The target was a putative transcriptional regulator from Idiomarinaceae, possibly a single domain of it: MQNAISICKAFGDETRMQIMLMLFSAEELCVCELTAALDLSQPKISRHINILRGANLVESERRGQWMFYRIASSAPAWVDALLQSEQTQFGPALMRANERLSGMASRPSCC

The starting binder was a nanobody: QVQLVESGGGLVRTGGSLRLSCAASGSLYDYKALKWYRQAPGLQREWIATIYRDRKNRYASSVEGRFTGSRENEETVYLYLNNLEPEDTAVYYCEVFDLSVFQSYWGQGTQVTVSS

The predicted pose of the binder on its target:
């Protein structure tokens, strides 16, 4: 059972908020896209993803040998509304993430 | 890049229905989510729906049960607005996100006006 306290605790981290904003914008991303965009190590991204999955905010789907992440279908709709309202505050961080993705020399379609 | 054009807005009475369309200049197949937003005068743009290619759609609580979206084909997405209320009066926009350049593409909007 999800509740607002668990969700708020999961959002109480700048990196996890950035992950959620990217998933809101892109619908789904894999770990290599997140590591490139946020300029963080894969183990650090995976740790944050696991926290988000534990709060039922993120779900995963395996396609071949790769995992894709998206906002969980069970997440309440106010999560999407919160993310929309927070995009302006995190605009500079999202712009930097976009610059890193655009600068990738061999951007994988998904790892 | 894709260009989007919304249409189907208009004037309706309370309780009425409209069908909005989002028409793309090319294929929407690579955009796994298409979002609908609305903006009433003097207010911030509000997310109201995400229409997925491959999973169940998501809706804001203010419209759930009344609005339904569907992908008609690879170039057109619909949003059915039922049981409209004066509070639904707004300009309605569709949007897709292009991950390859990390940018959103928006349509110009279509006006929906709901009278008493």
């Amino acid at each position: 059972m999800q509740n607002a306290i668990s969700i708020c605790k999961a959002f109480g981290d700048e990196t996890r908020m950035q992950i959620m904003l990217m998933l809101f914008s892109a619908e789904e991303l894999c770990v290599c896209e997140l590591t490139a965009a946020l300029d963080l190590s894969q183990p650090k991204i995976s740790r944050h993803i696991n926290i988000l999955r534990g709060a039922n905010l993120v779900e995963s789907e395996r396609r071949g040998q790769w995992m894709f992440y998206r906002i969980a279908s069970s997440a309440p709709a106010w999560v999407d509304a919160l993310l929309q309202s927070e995009q302006t505050q995190f605009g500079p961080a999202l712009m930097r993430a976009n610059e890193r993705l655009s600068g990738m020399a061999s951007r994988p379609s998904c790892c | 890049q894709v260009q989007l054009v919304e249409s189907g807005g208009g004037l309706v009475r309370t309780g009425g229905s409209l069908r909005l369309s989002c028409a793309a200049s090319g294929s929407l197949y690579d955009y796994k989510a298409l979002k609908w937003y609305r903006q009433a005068p003097g207010l911030q743009r509000e997310w109201i729906a995400t229409i997925y290619r491959d999973r169940k759609n998501r809706y804001a609580s203010s419209v759930e049960g009344r609005f339904t979206g569907s992908r008609e084909n690879e170039e057109t997405v619909y949003l059915y607005l039922n049981n409209l209320e004066p509070e639904d009066t707004a300009v309605y926009y569709c949007e897709v996100f292009d991950l390859s350049v990390f940018q959103s593409y928006w349509g110009q909007g279509t006006q929906v006006t709901v009278s008493s």

The site spanned the target's helical residues Phe24 to Ala26, Asp80, Gln84 and Asn98, an acidic loop at Glu27 and Glu28, and the stretch from Arg70 to Pro76. Residues are numbered sequentially along each chain, not by an antibody scheme. All structures were predicted, and all effects on binding were inferred from those models rather than measured.

Round 1 combined K35E and F102S. In CDR1, Lys35 had packed against the target's Phe24 and hydrogen-bonded to its backbone; in CDR3, Phe102 had rested on the target's Met22, Leu94, Asn98 and Leu101. The modelled interface deteriorated sharply, and no reliable binding mode emerged. Losing either the hydrogen-bond donor or the ring could have been responsible.

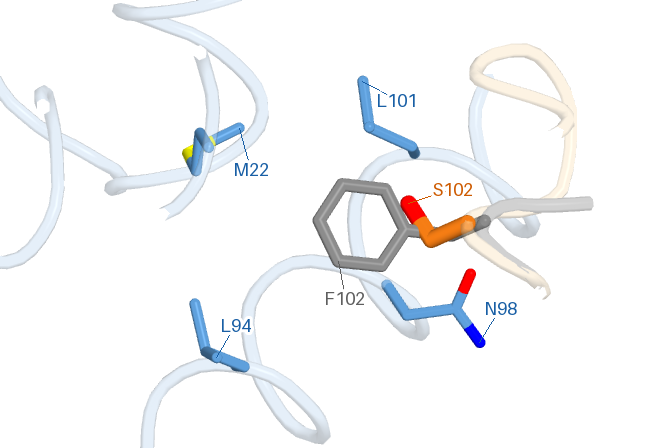
F102S overlaid on the earlier pose near the target's Met22, Leu94, Asn98 and Leu101, with the old side chain gray, the new one orange and target residues blue. Only one of the repeated predictions is pictured each time, with dashes for its possible hydrogen bonds; a bond that most other predictions lack is treated as absent in the text.

Round 2 made S100E in CDR3, where serine's backbone had hydrogen-bonded to the target's Arg107. Predicted binding was essentially unchanged. Glutamate found no lasting partner, suggesting that this position contributed little.

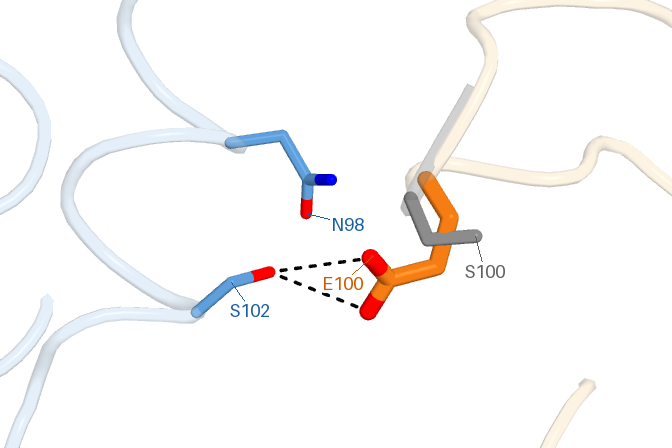
S100E near the target's Asn98 and Ser102, with the old binder overlaid on the new pose.

Round 3 tried V101T next door, where valine had made a backbone hydrogen bond to the target's Asn98. The variant matched the starting design in silico. Threonine only grazed Asn98, and its hydroxyl apparently added nothing.

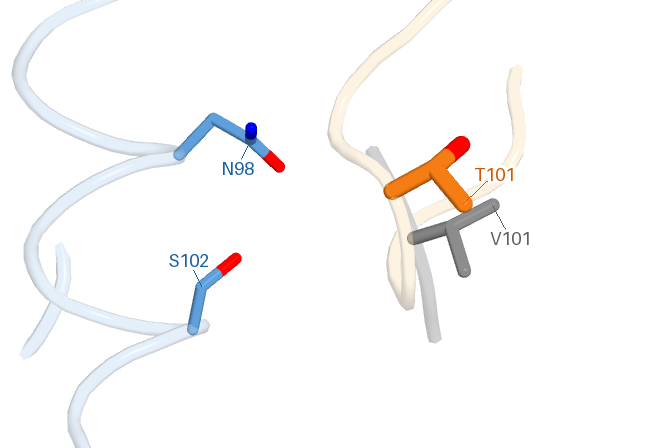
V101T beside the target's Asn98 and Ser102.

Round 4 introduced F102W, enlarging the ring that lay against the target's Met22, Leu94, Asn98 and Leu101. This design was predicted to bind more tightly and became the current lead. Tryptophan kept Met22 and Asn98, and framework Trp47 reached the target's Ala77, but the backbone bonds to the target's Arg107 disappeared. The contacts alone did not explain the gain.

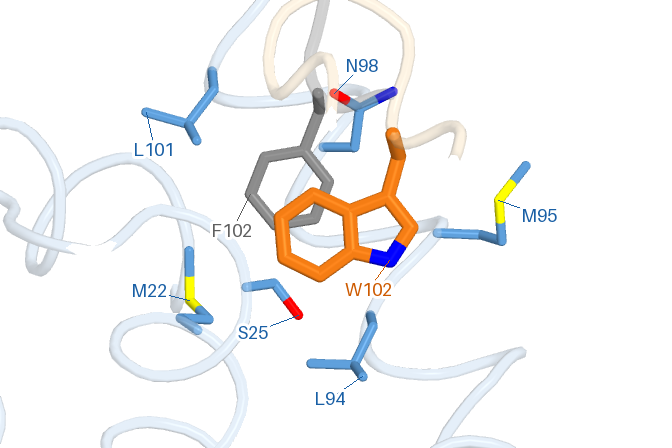
F102W among the target's Met22, Leu94, Asn98 and Leu101.

Round 5 paired Y59I in CDR2 with F97Y in CDR3. Tyr59 had only brushed the target's Ala77, while Phe97 had packed on the target's Ser25. The modelled interface improved, and both mutations were carried forward. Ile59 remained peripheral, whereas Tyr97 covered the target's Ser25 and Ala26 and hydrogen-bonded to its Asn98. The binder's Arg55 also gained bonds to the target's Glu27 and Ser73. The new hydroxyl was a plausible cause, though this round could not separate the mutations.

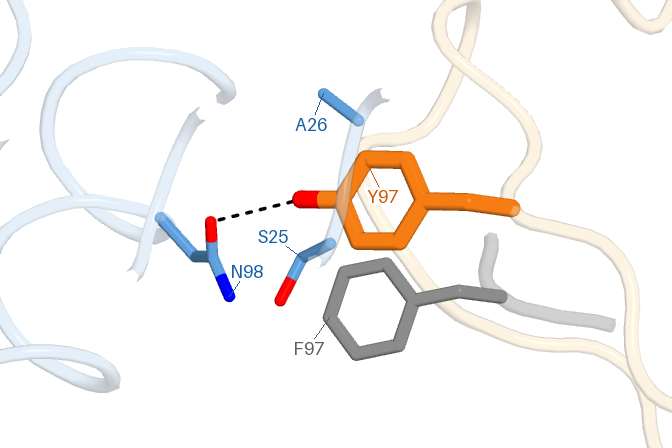
F97Y beside the target's Ser25, Ala26 and Asn98.

Round 6 tested R55K in CDR2. Arginine had formed salt bridges with the target's Glu27 and Glu59, lain against its Arg70 despite their like charges, and hydrogen-bonded to its Ser73 and Ile71 backbone. The mutation was expected to reduce affinity greatly. Lysine kept Glu59 and Arg70 but lost the rest. Charge alone seemed insufficient, probably because arginine's broad guanidinium group can engage several partners at once.

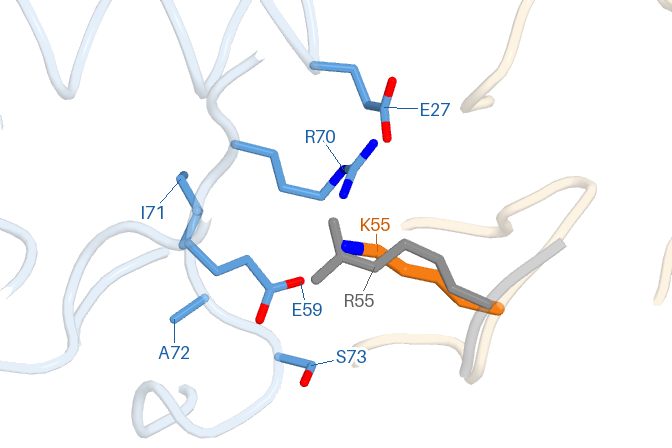
R55K among the target's Glu27, Glu59, Arg70, Ile71 and Ser73.

Round 7 made L99R in CDR3, where leucine had packed against the target's Ala26 and Arg107. The variant outperformed the current lead by a wide margin in silico and replaced it. Arg99 formed a salt bridge with the target's Glu33 and a hydrogen bond to its Glu28 backbone, while the binder's Val101 and Trp102 gained contacts with the target's Ser102 and Met104, respectively. Reaching polar partners that leucine could not use probably outweighed any repulsion from Arg107.

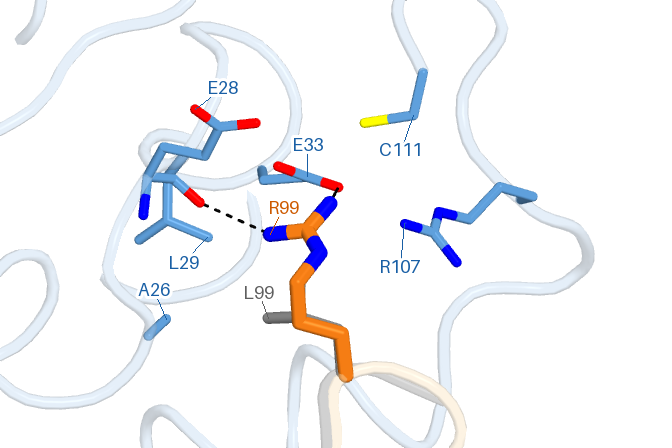
L99R near the target's Ala26, Glu28, Glu33 and Arg107.

Round 8 combined K35T with Y52H. Lys35 had held the target's Phe24, and Tyr52 in CDR2 had packed on the target's Glu27. The pair was predicted to bind much more weakly. His52 still met Glu27, but Thr35 made no consistent contact, and the binder shifted, loosening its framework from the target's Ala77, Asp80 and Gln84. Threonine's short reach was the likelier cause, although the mutations were not separated.

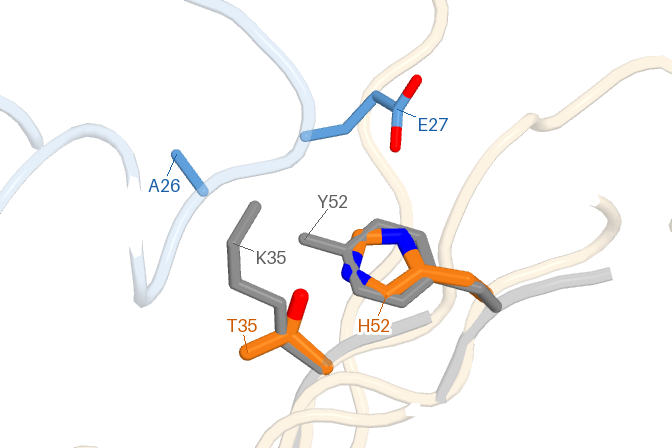
Y52H and K35T near the target's Ala26 and Glu27, with the old binder overlaid on the new pose.

Round 9 brought together R58Y and R99Y. In CDR2, Arg58 had formed a salt bridge with the target's Asp80 and hydrogen bonds to the backbone of its Ser73, Ala75 and Pro76; Arg99 had engaged the target's Glu28 and Glu33. The variant underperformed severely in silico and could not be placed reliably on the target. Tyrosine cannot supply either salt bridge, but the share of each mutation was unknown.

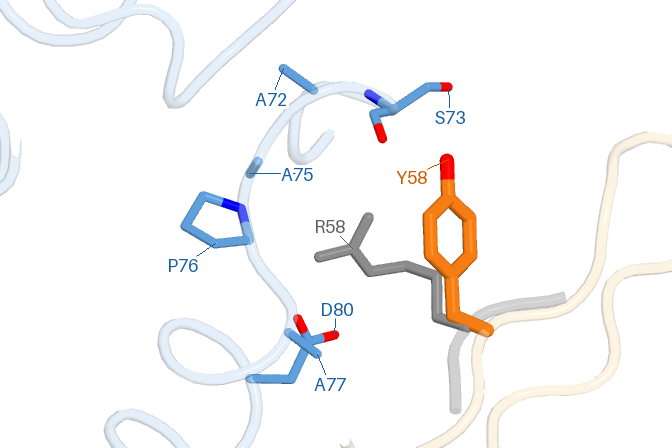
R58Y overlaid on the earlier pose beside the target's Ser73, Ala75, Pro76 and Asp80.

Round 10 tried Y52R, replacing the ring that lay on the target's Glu27. Expected affinity stayed about level, and the current lead was kept. Arg52 formed a salt bridge with Glu27, but the binder's Arg55 gave up the target's Glu27, Glu59 and Ile71 and turned to its Glu61. The new charge seemed to redistribute interactions without adding to them.

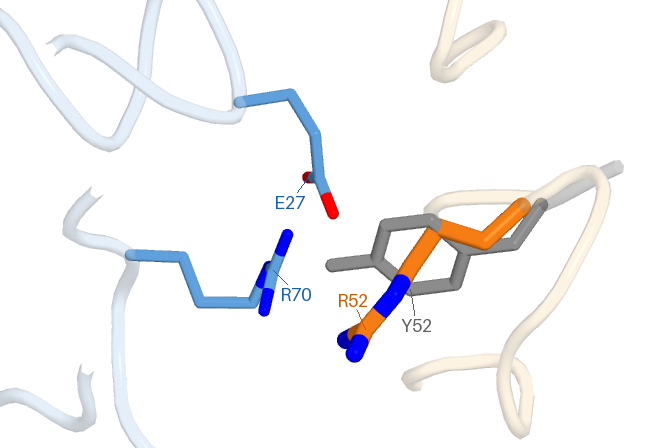
Y52R beside the target's Glu27 and Arg70.

Round 11 made Y97R, where tyrosine had packed on the target's Ser25, Ala26 and Asn98 and hydrogen-bonded to the last of these. The modelled interface deteriorated. Arg97 packed against and bonded to Ser25 alone, and the binder's Trp102 lost its hold on the target's Glu33 and Ser102. A flexible, charged chain probably spanned this uncharged patch less well than tyrosine.

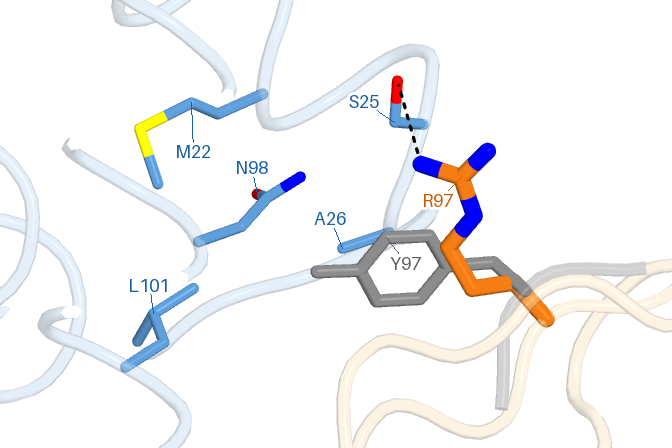
Y97R near the target's Ser25, Ala26 and Asn98.

Round 12 paired Y52R with W102Q. Tyr52 had touched the target's Glu27, while Trp102 by then lay against the target's Leu29, Glu33, Leu101, Ser102 and Met104 and bonded to the Leu101 backbone. The design performed on a par with the current lead in silico and was not adopted. Arg52 again took Glu27 from the binder's Arg55, and Gln102 packed on the target's Asn98 and Leu101 and hydrogen-bonded to its Ser102. Since Y52R alone had been neutral, a ring at position 102 appeared dispensable in this background.

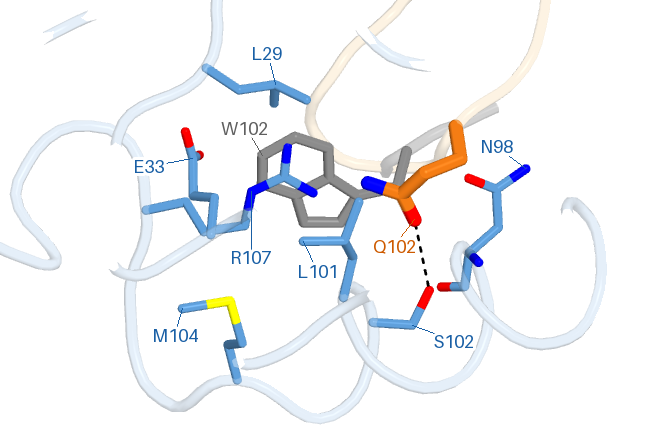
W102Q among the target's Leu29, Asn98, Leu101, Ser102 and Met104.

Round 13 tested R58G, removing the side chain that had linked the target's Asp80 to the backbone of its Ser73, Ala75 and Pro76. Predicted binding was far weaker. Glycine held no contact, and the binder shifted, with CDR1 leaving the target's Glu27 and Glu28. Arg58 therefore seemed to fix the orientation of the whole nanobody.

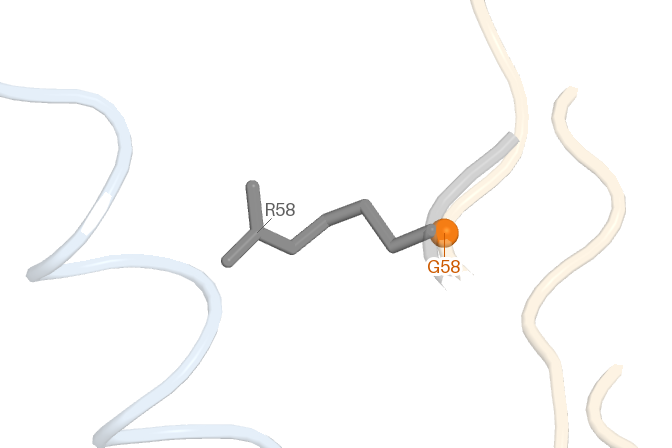
R58G with the old binder overlaid on the new pose and no target residue close enough to be drawn.

Round 14 made R58L, putting a hydrophobic side chain in place of the same polar network. This too was expected to reduce affinity sharply. Leucine scarcely reached the target's Asp80, and the binder's Lys32, Lys35 and Trp47 lost packing elsewhere. Bulk apparently could not replace charge and hydrogen-bond donors.

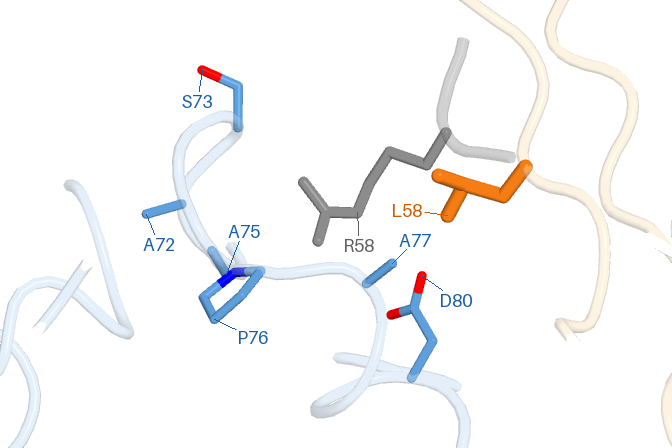
R58L beside the target's Ser73, Ala75, Pro76 and Asp80.

Round 15 introduced K35M alone, where lysine had packed on the target's Phe24 and bonded to its backbone. The modelled interface deteriorated drastically, leaving no dependable pose. Methionine is nearly as long as lysine but lacks its charged amino group, so that group was probably what mattered, consistent with the variants carrying glutamate or threonine here.

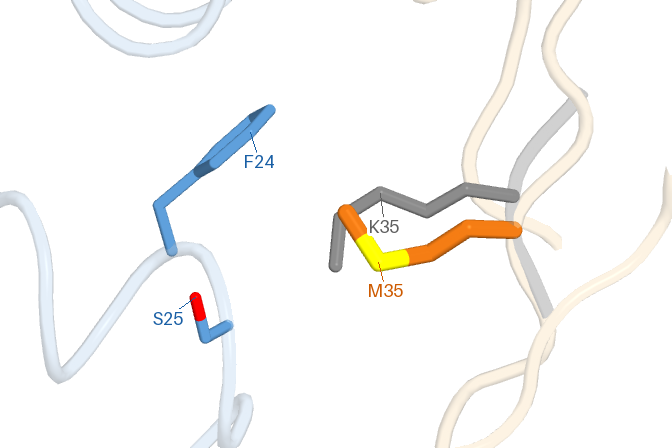
K35M next to the target's Phe24 and Ser25.

Round 16 combined R58Y and W102P. Arg58 had gripped the target's Asp80 and the loop before it, and Trp102 had covered the patch around the target's Leu101. The variant fell far below the current lead in silico. It docked differently, with Tyr58 against the target's Glu33, Trp66, Phe68, Arg107 and Pro108, and Pro102 on its Ser73. These contacts suggested a displaced binder; losing Arg58 could have sufficed, though proline may also have distorted CDR3.

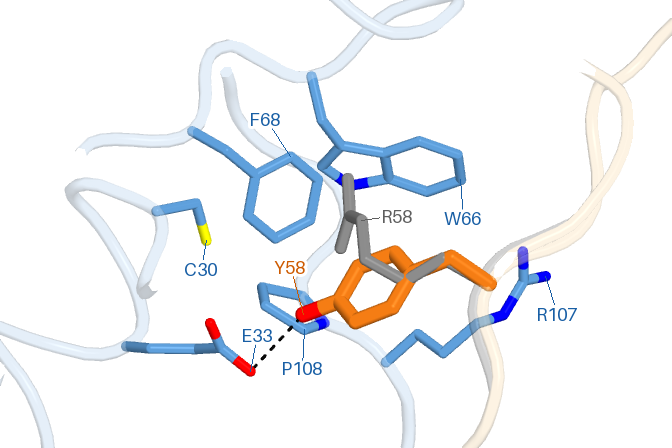
R58Y near the target's Glu33, Trp66, Phe68 and Arg107, with the old binder overlaid on the new pose.

Round 17 made Y97F, removing the hydroxyl that had bonded to the target's Asn98. The variant was predicted to bind more weakly. Phe97 still packed on the target's Ser25 and Ala26 but lost Asn98, and the binder's Val101 and Trp102 lost their hydrogen bonds to the target's Ser102 and Leu101. This isolated the hydroxyl as useful, probably because it helped seat CDR3.

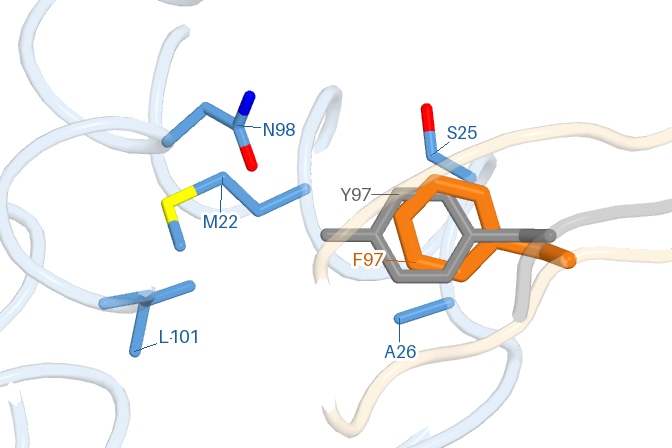
Y97F beside the target's Ser25, Ala26 and Asn98.

The best design was the one from round 7, carrying Y59I, F97Y, L99R and F102W. It had a confidently modelled interface and was predicted to bind far more tightly than the starting nanobody: QVQLVESGGGLVRTGGSLRLSCAASGSLYDYKALKWYRQAPGLQREWIATIYRDRKNRIASSVEGRFTGSRENEETVYLYLNNLEPEDTAVYYCEVYDRSVWQSYWGQGTQVTVSS

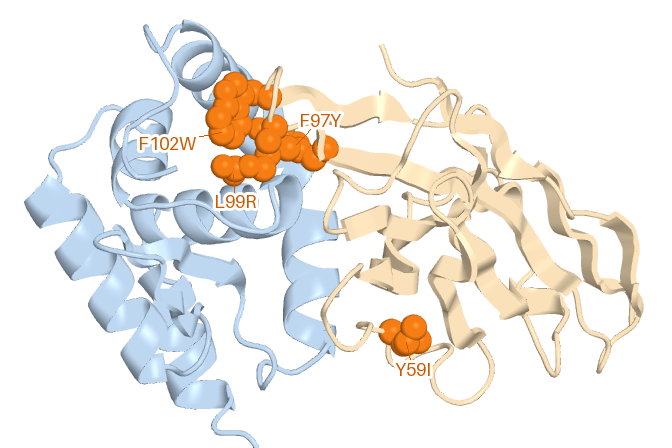
The final complex, with the target pale blue, the binder pale orange and side chains that differ from the start shown as orange spheres.

The predictions favored a binder anchored by long, positively charged side chains that also donate hydrogen bonds. These were Lys35 at the target's Phe24 backbone, Arg55 between its Glu27, Glu59 and Ile71, Arg58 at its Asp80 and the preceding loop, and Arg99 at its Glu28 backbone and Glu33. Binder position 97 did best with tyrosine, whose ring covered the target's Ser25 and Ala26 while its hydroxyl reached Asn98. At binder position 102, tryptophan was preferred to phenylalanine, though glutamine was tolerated alongside Arg52. Positions 52, 100 and 101 accepted some substitutions without benefit. The models argued against removing the charge at 35 or 58, substituting lysine at 55, or giving up the tyrosine hydroxyl at 97.